User: The target is an antibiotic biosynthesis monooxygenase from Pseudomonadota: MSRVAVPEDCVVVAFVSQRADEDPAYERMARRMLELAQEQPGFLAVESVRGADGLGITLSYWVDQASAAAWGTHPEHREAQRLGHERWYRWHDIRVMRLLSSRSGAGVTPPEPPPGPA

The starting binder is a nanobody: EVQLVESGGGLVQPGGSLRLSCAASGFTFSKHLMYWVRQAPGKGLEWVATISGDGNSTYYVDSVKGRFTISRDNAKKSLYLQMNSLRAEDTAVYYCARPRLPEDSGGIIVYQFGYRGQGTLVTVSS

Predicted starting complex, target first:
Amino acid sequence: MSRVAVPEDCVVVAFVSQRADEDPAYERMARRMLELAQEQPGFLAVESVRGADGLGITLSYWVDQASAAAWGTHPEHREAQRLGHERWYRWHDIRVMRLLSSRSGAGVTPPEPPPGPA
Amino acid sequence: EVQLVESGGGLVQPGGSLRLSCAASGFTFSKHLMYWVRQAPGKGLEWVATISGDGNSTYYVDSVKGRFTISRDNAKKSLYLQMNSLRAEDTAVYYCARPRLPEDSGGIIVYQFGYRGQGTLVTVSS
Repeated sequence: MSRVAVPEDCVVVAFVSQRADEDPAYERMARRMLELAQEQPGFLAVESVRGADGLGITLSYWVDQASAAAWGTHPEHREAQRLGHERWYRWHDIRVMRLLSSRSGAGVTPPEPPPGPA
Repeated sequence: EVQLVESGGGLVQPGGSLRLSCAASGFTFSKHLMYWVRQAPGKGLEWVATISGDGNSTYYVDSVKGRFTISRDNAKKSLYLQMNSLRAEDTAVYYCARPRLPEDSGGIIVYQFGYRGQGTLVTVSS
């Protein structure tokens, strides 16, 4: 099943970051931001992952640019962004995009995993 | 335990109307945005409409604007979809849904439709 179903031409905000050291305060703030975002007018969806090496990608989906911009200026979100810039990320990039199209494929179950190296 | 139960589907002629209902329990309903999504035969899920927790902001996929109205009654913990001017392409199983909070370890993933009901079938046919 697709994890995200959103309309064409919605706004996608990609936040790409490299986290510095482990910090439980980051984990609490990150969860708080996800809770707040899903309460905001115009929120559609969010997907987020962080690898063991600290590289993270968060995609958030909004009905329009005005909704995404309002979230970007939300006081609690701006404080989280400030802390992230000062303490939690070695670097980050934010990209704002418009979704042109999407499609989904069925998953393979139970697949033989691809052959690994030796 | 989060539960969502849809009802109100059925067979209707083109141009007709139906009202779908969704009864919610197991969470603070008024604090969560809700979706209606649908799945036409042989297709993936399509987002149809979203309503904010307080009910003040509503959004629709273009193909249903002006025909469908999402609403909620927070006192009754109920979500609704009024569907007017139905067309054959509206034939689908309709689900009410809400996002599910992230899970632990390895990353944070929010499933947009992580909580949803069993669905209710709407068939638009002459």

Where does it sit?

Advisor: It covers a target helix carrying R31 to E39, the following loop and the L44 to V46 strand, with both ends of the target chain nearby. All structures here are computed models, and the binding outcomes are predictions drawn from them, not measurements. Numbering is sequential along each chain, not by antibody convention. Each trial mutates the template, the best design so far.

User: Binder T50, in CDR2, grazes target F43 and L44. What does T50W do to binding?

Advisor: It is predicted to weaken binding greatly, so the template stays. No reliable pose emerges, possibly because the indole ring has too little room.

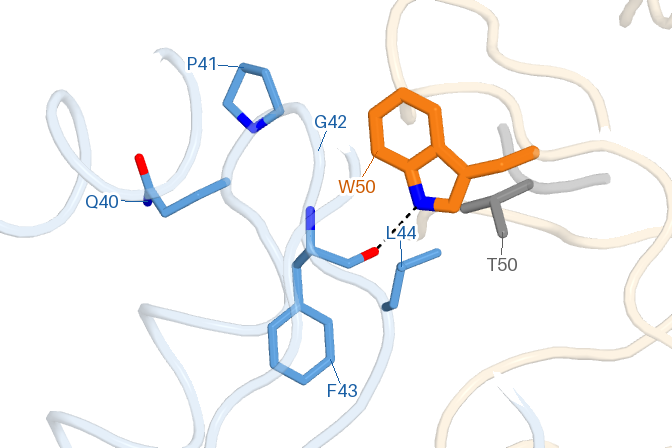
T50W is shown near target F43 and L44, with the old side chain gray, the new one orange and target residues blue. Only one of the repeated predictions is pictured each time, with dashes for its possible hydrogen bonds; the text goes by what most predictions agree on, which may be fewer bonds.

User: The backbone of binder P102, in CDR3, hydrogen-bonds to target R31. What is the expected outcome of P102Y?

Advisor: Probably improved binding, and P102Y enters the template. The tyrosine rests against target P114. Binder I108 gains contact with target R31, while binder I109 loses its backbone bond to target S48. Aromatic rings pair well with proline, which may explain the gain.

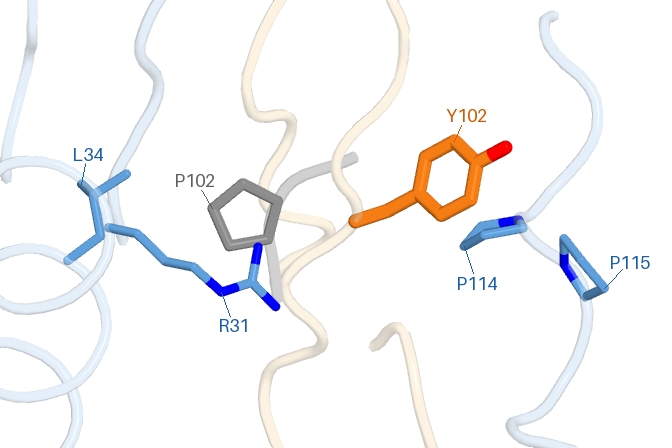
P102Y is shown with target R31, L34, P114 and P115.

User: Back at binder T50, lightly touching target F43 and L44, is T50K neutral for binding?

Advisor: No, it is predicted to be very detrimental. The lysine hydrogen-bonds to the target F43 backbone, and binder Y59, R100 and Q112 gain contacts, so the contacts don't explain the drop. With tryptophan also losing, this position may need something small.

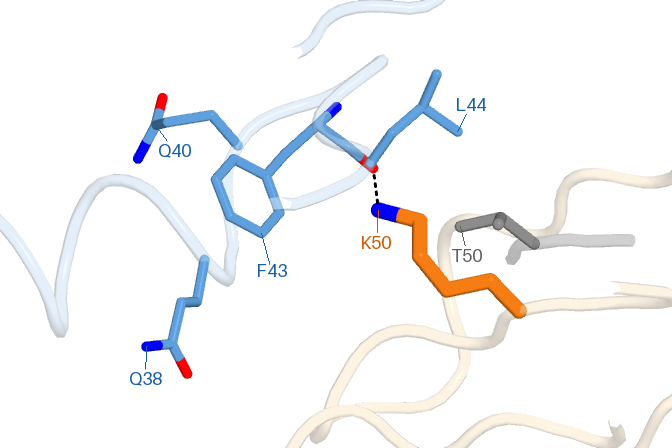
T50K is shown with target Q38, Q40, F43 and L44.

User: Binder Q112, in CDR3, hydrogen-bonds to the backbone of target A5 and L44 and touches A45. Predict the consequence of Q112D for target engagement.

Advisor: Probably much weaker engagement, with no dependable placement of the binder. Aspartate is shorter and cannot donate hydrogen bonds, so it likely fails to bridge those target segments.

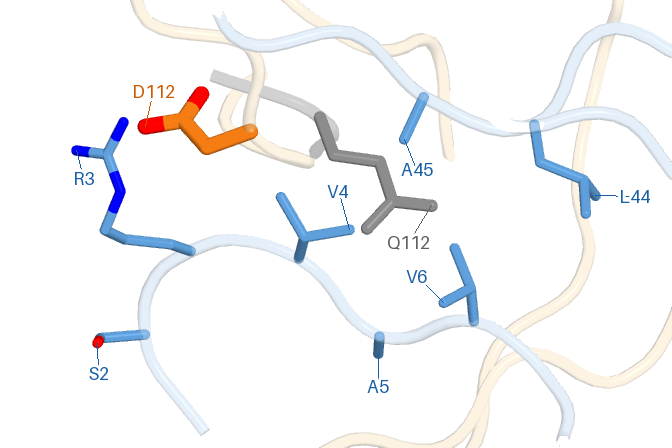
Q112D is shown with target V4, A5, L44 and A45.

User: Binder L33, in CDR1, brushes target Q38 and F43. What does L33D do to binding?

Advisor: It sharply weakens predicted binding and leaves the pose uncertain. A carboxylate may be unwelcome near target E39 and the neighboring backbone carbonyls.

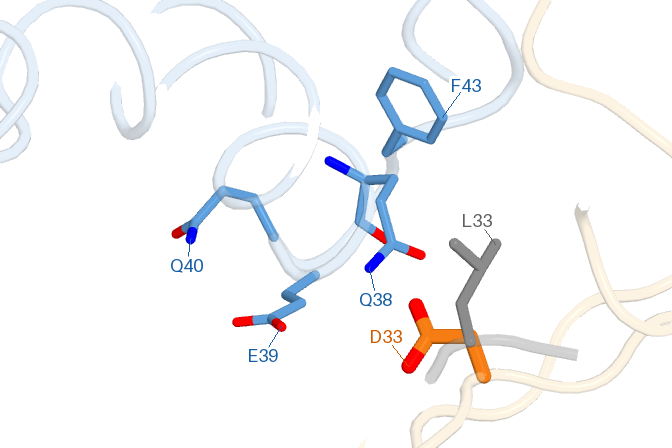
L33D is shown with target Q38, E39, Q40 and F43.

User: Binder G107, in CDR3, has no consistent target contact. What outcome is expected from G107V?

Advisor: Probably improved binding, so the template becomes P102Y/G107V. The valine meets target V49, plausibly adding hydrophobic contact that glycine cannot offer. Binder L33 now reaches target E39 and Q40, and binder Y35 shifts its hydrogen bond from the backbone of target L44 to that of F43. Binder I108 leaves target R31, and binder Q112 loses its bond to target L44.

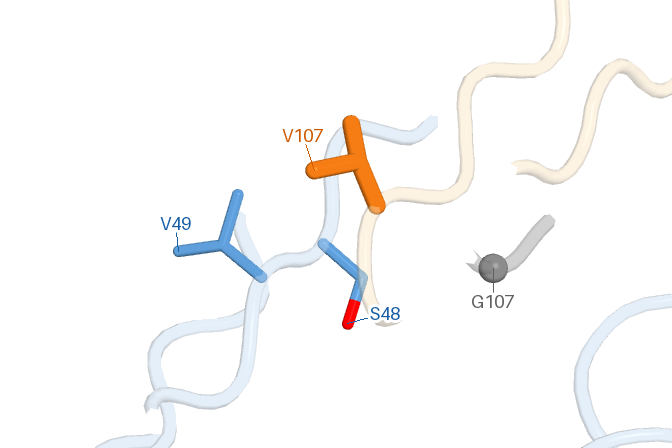
G107V is shown with target S48 and V49, with the old binder laid onto the new pose.

User: Binder I108, in CDR3, lies against target L34 and pairs backbones with target S48. Is I108L a neutral change?

Advisor: Yes, about neutral in the prediction, and the template keeps isoleucine. Leucine still touches target L34, which may be what matters, although the backbone pairing goes, as do contacts from binder S52, Y59 and V107.

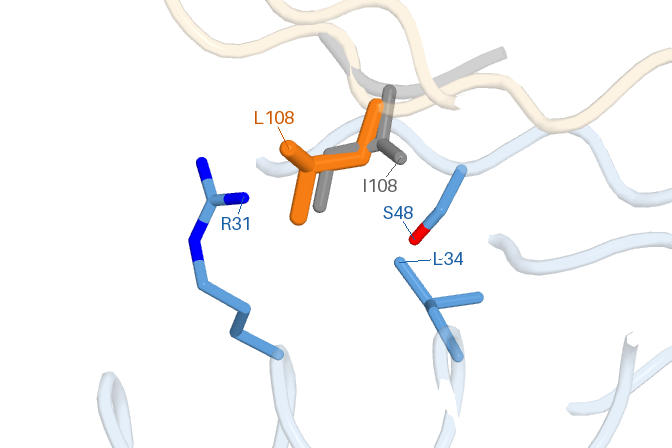
I108L is shown with target R31, L34 and S48.

User: Binder Y102 now leans on target G116. Predict how the reversion Y102P affects engagement.

Advisor: Probably far weaker engagement, with no trustworthy pose. This agrees with the earlier comparison at this position and suggests that the aromatic ring helps hold the target's proline-rich tail.

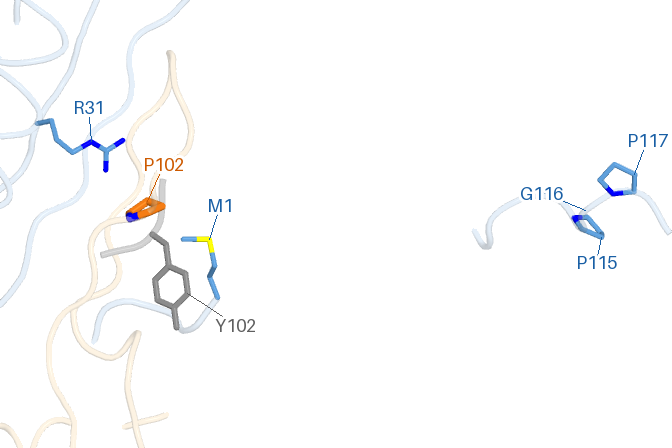
Y102P is shown with target R31, P115, G116 and P117.

User: Binder R100, in CDR3, hydrogen-bonds to the target G116 backbone and lies along P117 and A118. What does R100V do to binding?

Advisor: It is predicted to weaken binding severely. The valine and binder Y102 both contact target P114, while binder S52 leaves target P41. Valine lacks the reach and hydrogen-bond donors that arginine seems to use on the tail.

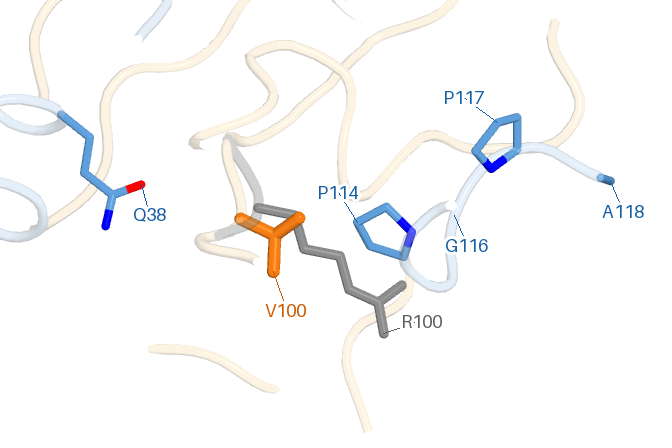
R100V is shown with target P114, G116, P117 and A118.

User: What is the expected outcome of R100I, replacing that same arginine beside target G116 to A118?

Advisor: Probably greatly diminished binding. Isoleucine only skims target P114, and the contacts of binder Y102 and S52 change as they do with valine. A slightly larger hydrophobe apparently cannot replace a long polar side chain either.

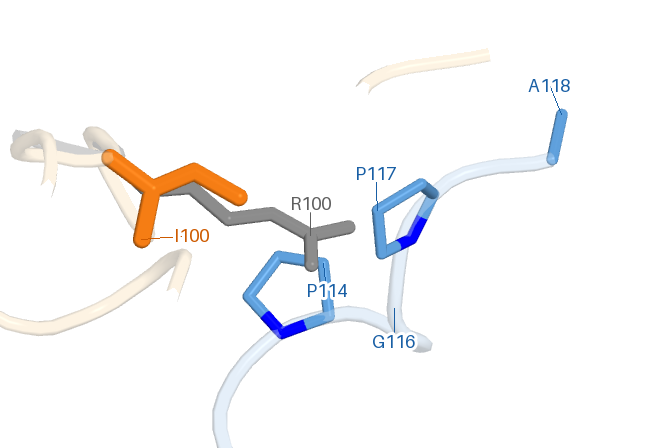
R100I is shown with target P114, G116, P117 and A118.

User: Binder Q112 now hydrogen-bonds to the target A5 backbone and touches L44. Is Q112V neutral?

Advisor: No, it is predicted to be detrimental. Valine contacts target V4 and L44 but gives up the hydrogen bond. Binder Y102 gains target M1, and binder F113 loses target A5. As with aspartate, the missing amide is the likely cost.

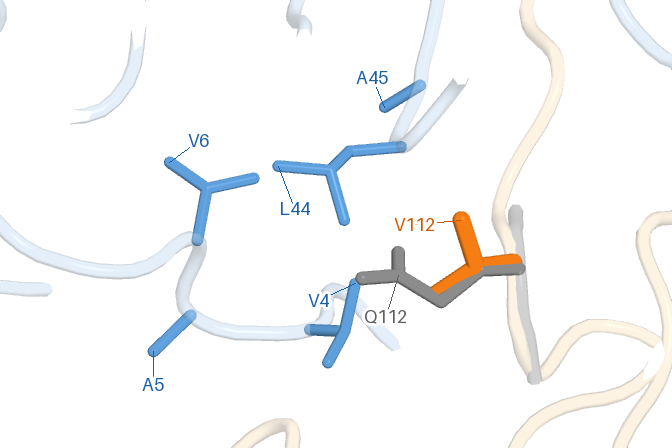
Q112V is shown with target V4, A5, L44 and A45.

User: Binder I109, in CDR3, makes faint contact with target R3 and V46. Predict the consequence of I109E.

Advisor: Probably much weaker engagement. The glutamate forms a salt bridge with target R3 but also sits near target E47. Binder L33 loses target Q40, and binder G106 loses its backbone bond to target R50. Repulsion and the cost of stripping water from a charge may outweigh the salt bridge.

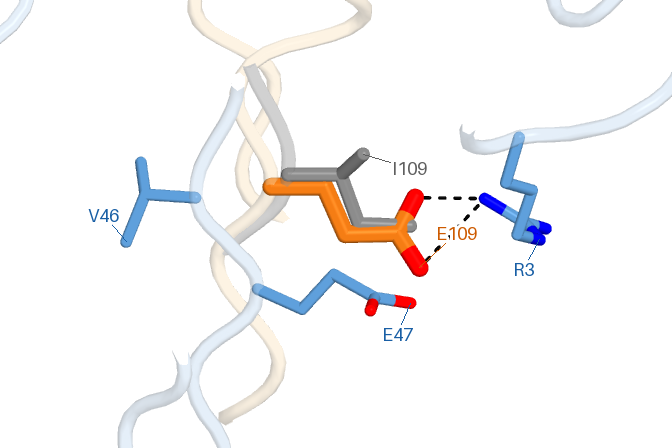
I109E is shown with target R3, V46 and E47.

User: Binder S57, in CDR2, sits against target P41. What does S57D do to binding?

Advisor: Nothing notable; predicted binding holds steady, and the template keeps serine. Aspartate makes the same contact, perhaps with its charge left in solvent. Binder L45 picks up target M1, while binder S52 loses target P41.

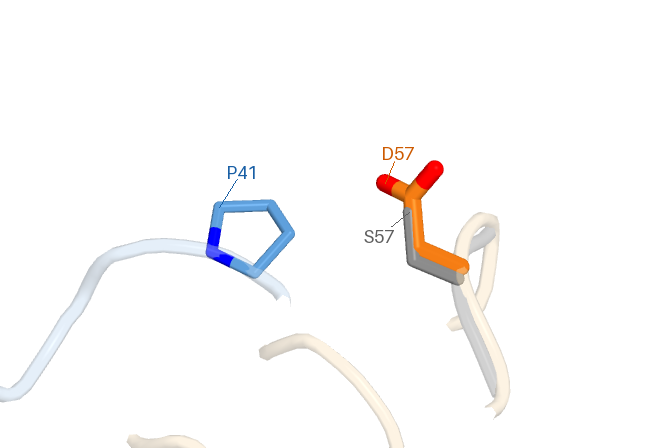
S57D is shown with target P41.

User: Binder L101, in CDR3, rests on target R31. What is the expected outcome of L101N?

Advisor: Probably much poorer binding, and the complex cannot be modelled with confidence. Leucine may cover the nonpolar stem of that arginine, a job poorly suited to a small amide.

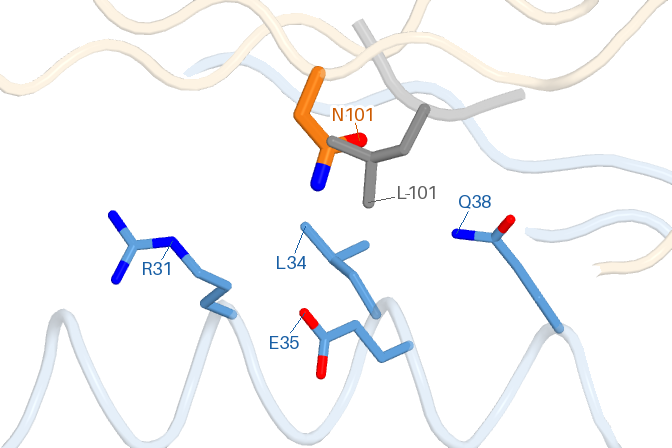
L101N is shown with target R31, L34, E35 and Q38.

User: Binder P99, in CDR3, just reaches target Q38. Is P99H neutral for binding?

Advisor: Yes, it is predicted to be roughly neutral, so proline stays. Histidine lies against target Q38 and hydrogen-bonds to its backbone and to E39. Binder H32 and the L33 backbone also bond to target E39, and binder F113 meets target R3. Lost contacts from binder S52 and Y59 may offset these gains.

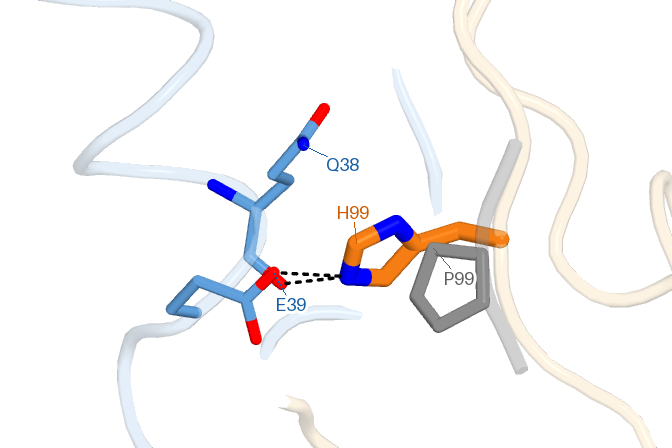
P99H is shown with target Q38 and E39.

User: Binder L33 now nestles against target E39, Q40 and F43. Predict the effect of L33Y on engagement.

Advisor: Probably far weaker engagement, without a credible pose. The ring may be too bulky for the spot where the target helix turns into the loop.

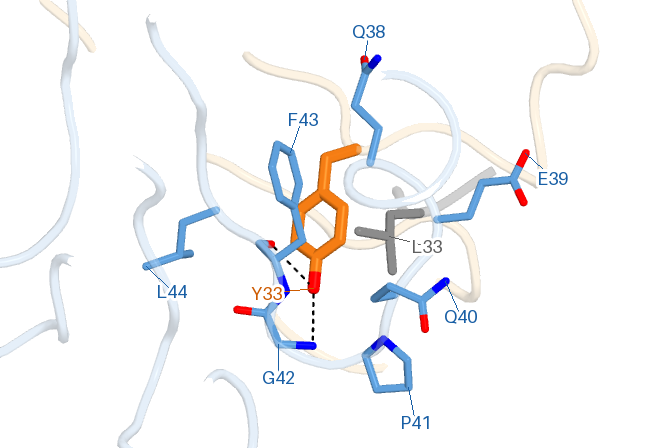
L33Y is shown with target Q38 through L44.

User: With binder L33 still against target E39, Q40 and F43, what does L33N do to binding?

Advisor: It strengthens predicted binding and joins the template. Asparagine hydrogen-bonds to the backbone of target Q38 and Q40. It is close to leucine in size, uncharged and able to donate to carbonyls, which may explain why it suits a position where aspartate and tyrosine fare badly.

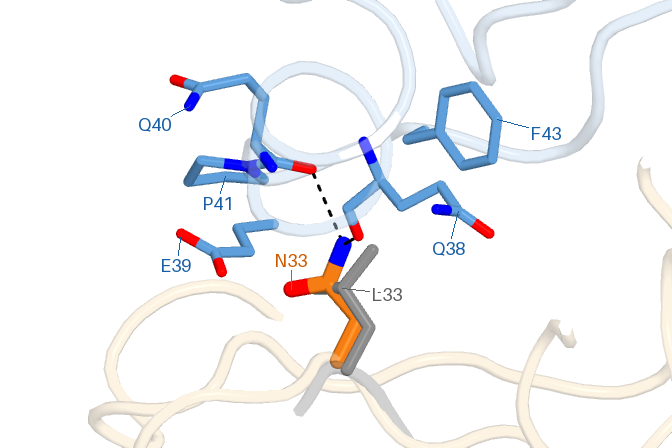
L33N is shown with target Q38, E39, Q40 and F43.

User: Which design ranks best overall?

Advisor: L33N/P102Y/G107V, predicted to bind far better than the start and modelled with a confident interface: EVQLVESGGGLVQPGGSLRLSCAASGFTFSKHNMYWVRQAPGKGLEWVATISGDGNSTYYVDSVKGRFTISRDNAKKSLYLQMNSLRAEDTAVYYCARPRLYEDSGVIIVYQFGYRGQGTLVTVSS

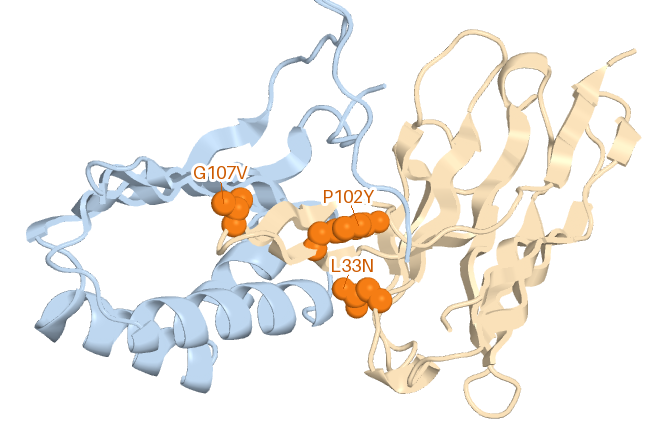
The whole final complex is shown with the target pale blue, the binder pale orange and the side chains that differ from the start as orange spheres.

User: What does this target want from a binder?

Advisor: The predictions favor amides at binder positions 33 and 112 that bond to the target backbone, with a long arginine at 100 and an aromatic ring at 102 against the proline-rich tail. They also favor hydrophobic residues at binder 101, 107 and 109, although none keeps a steady target contact in the final model. Binder 108 accepts isoleucine or leucine against target L34, and 57 and 99 tolerate the mutations tried.

Binder Y35, W47 and Y59 line the target's P41 to L44 stretch, and binder E103 forms a salt bridge with target R31, but no trial tests these.

The predictions disfavor large side chains at binder 50, a bulky ring at 33, branched hydrophobes at 100 or 112, and negative charge at 33, 109 or 112. An added hydrogen bond or salt bridge does not by itself improve predicted binding.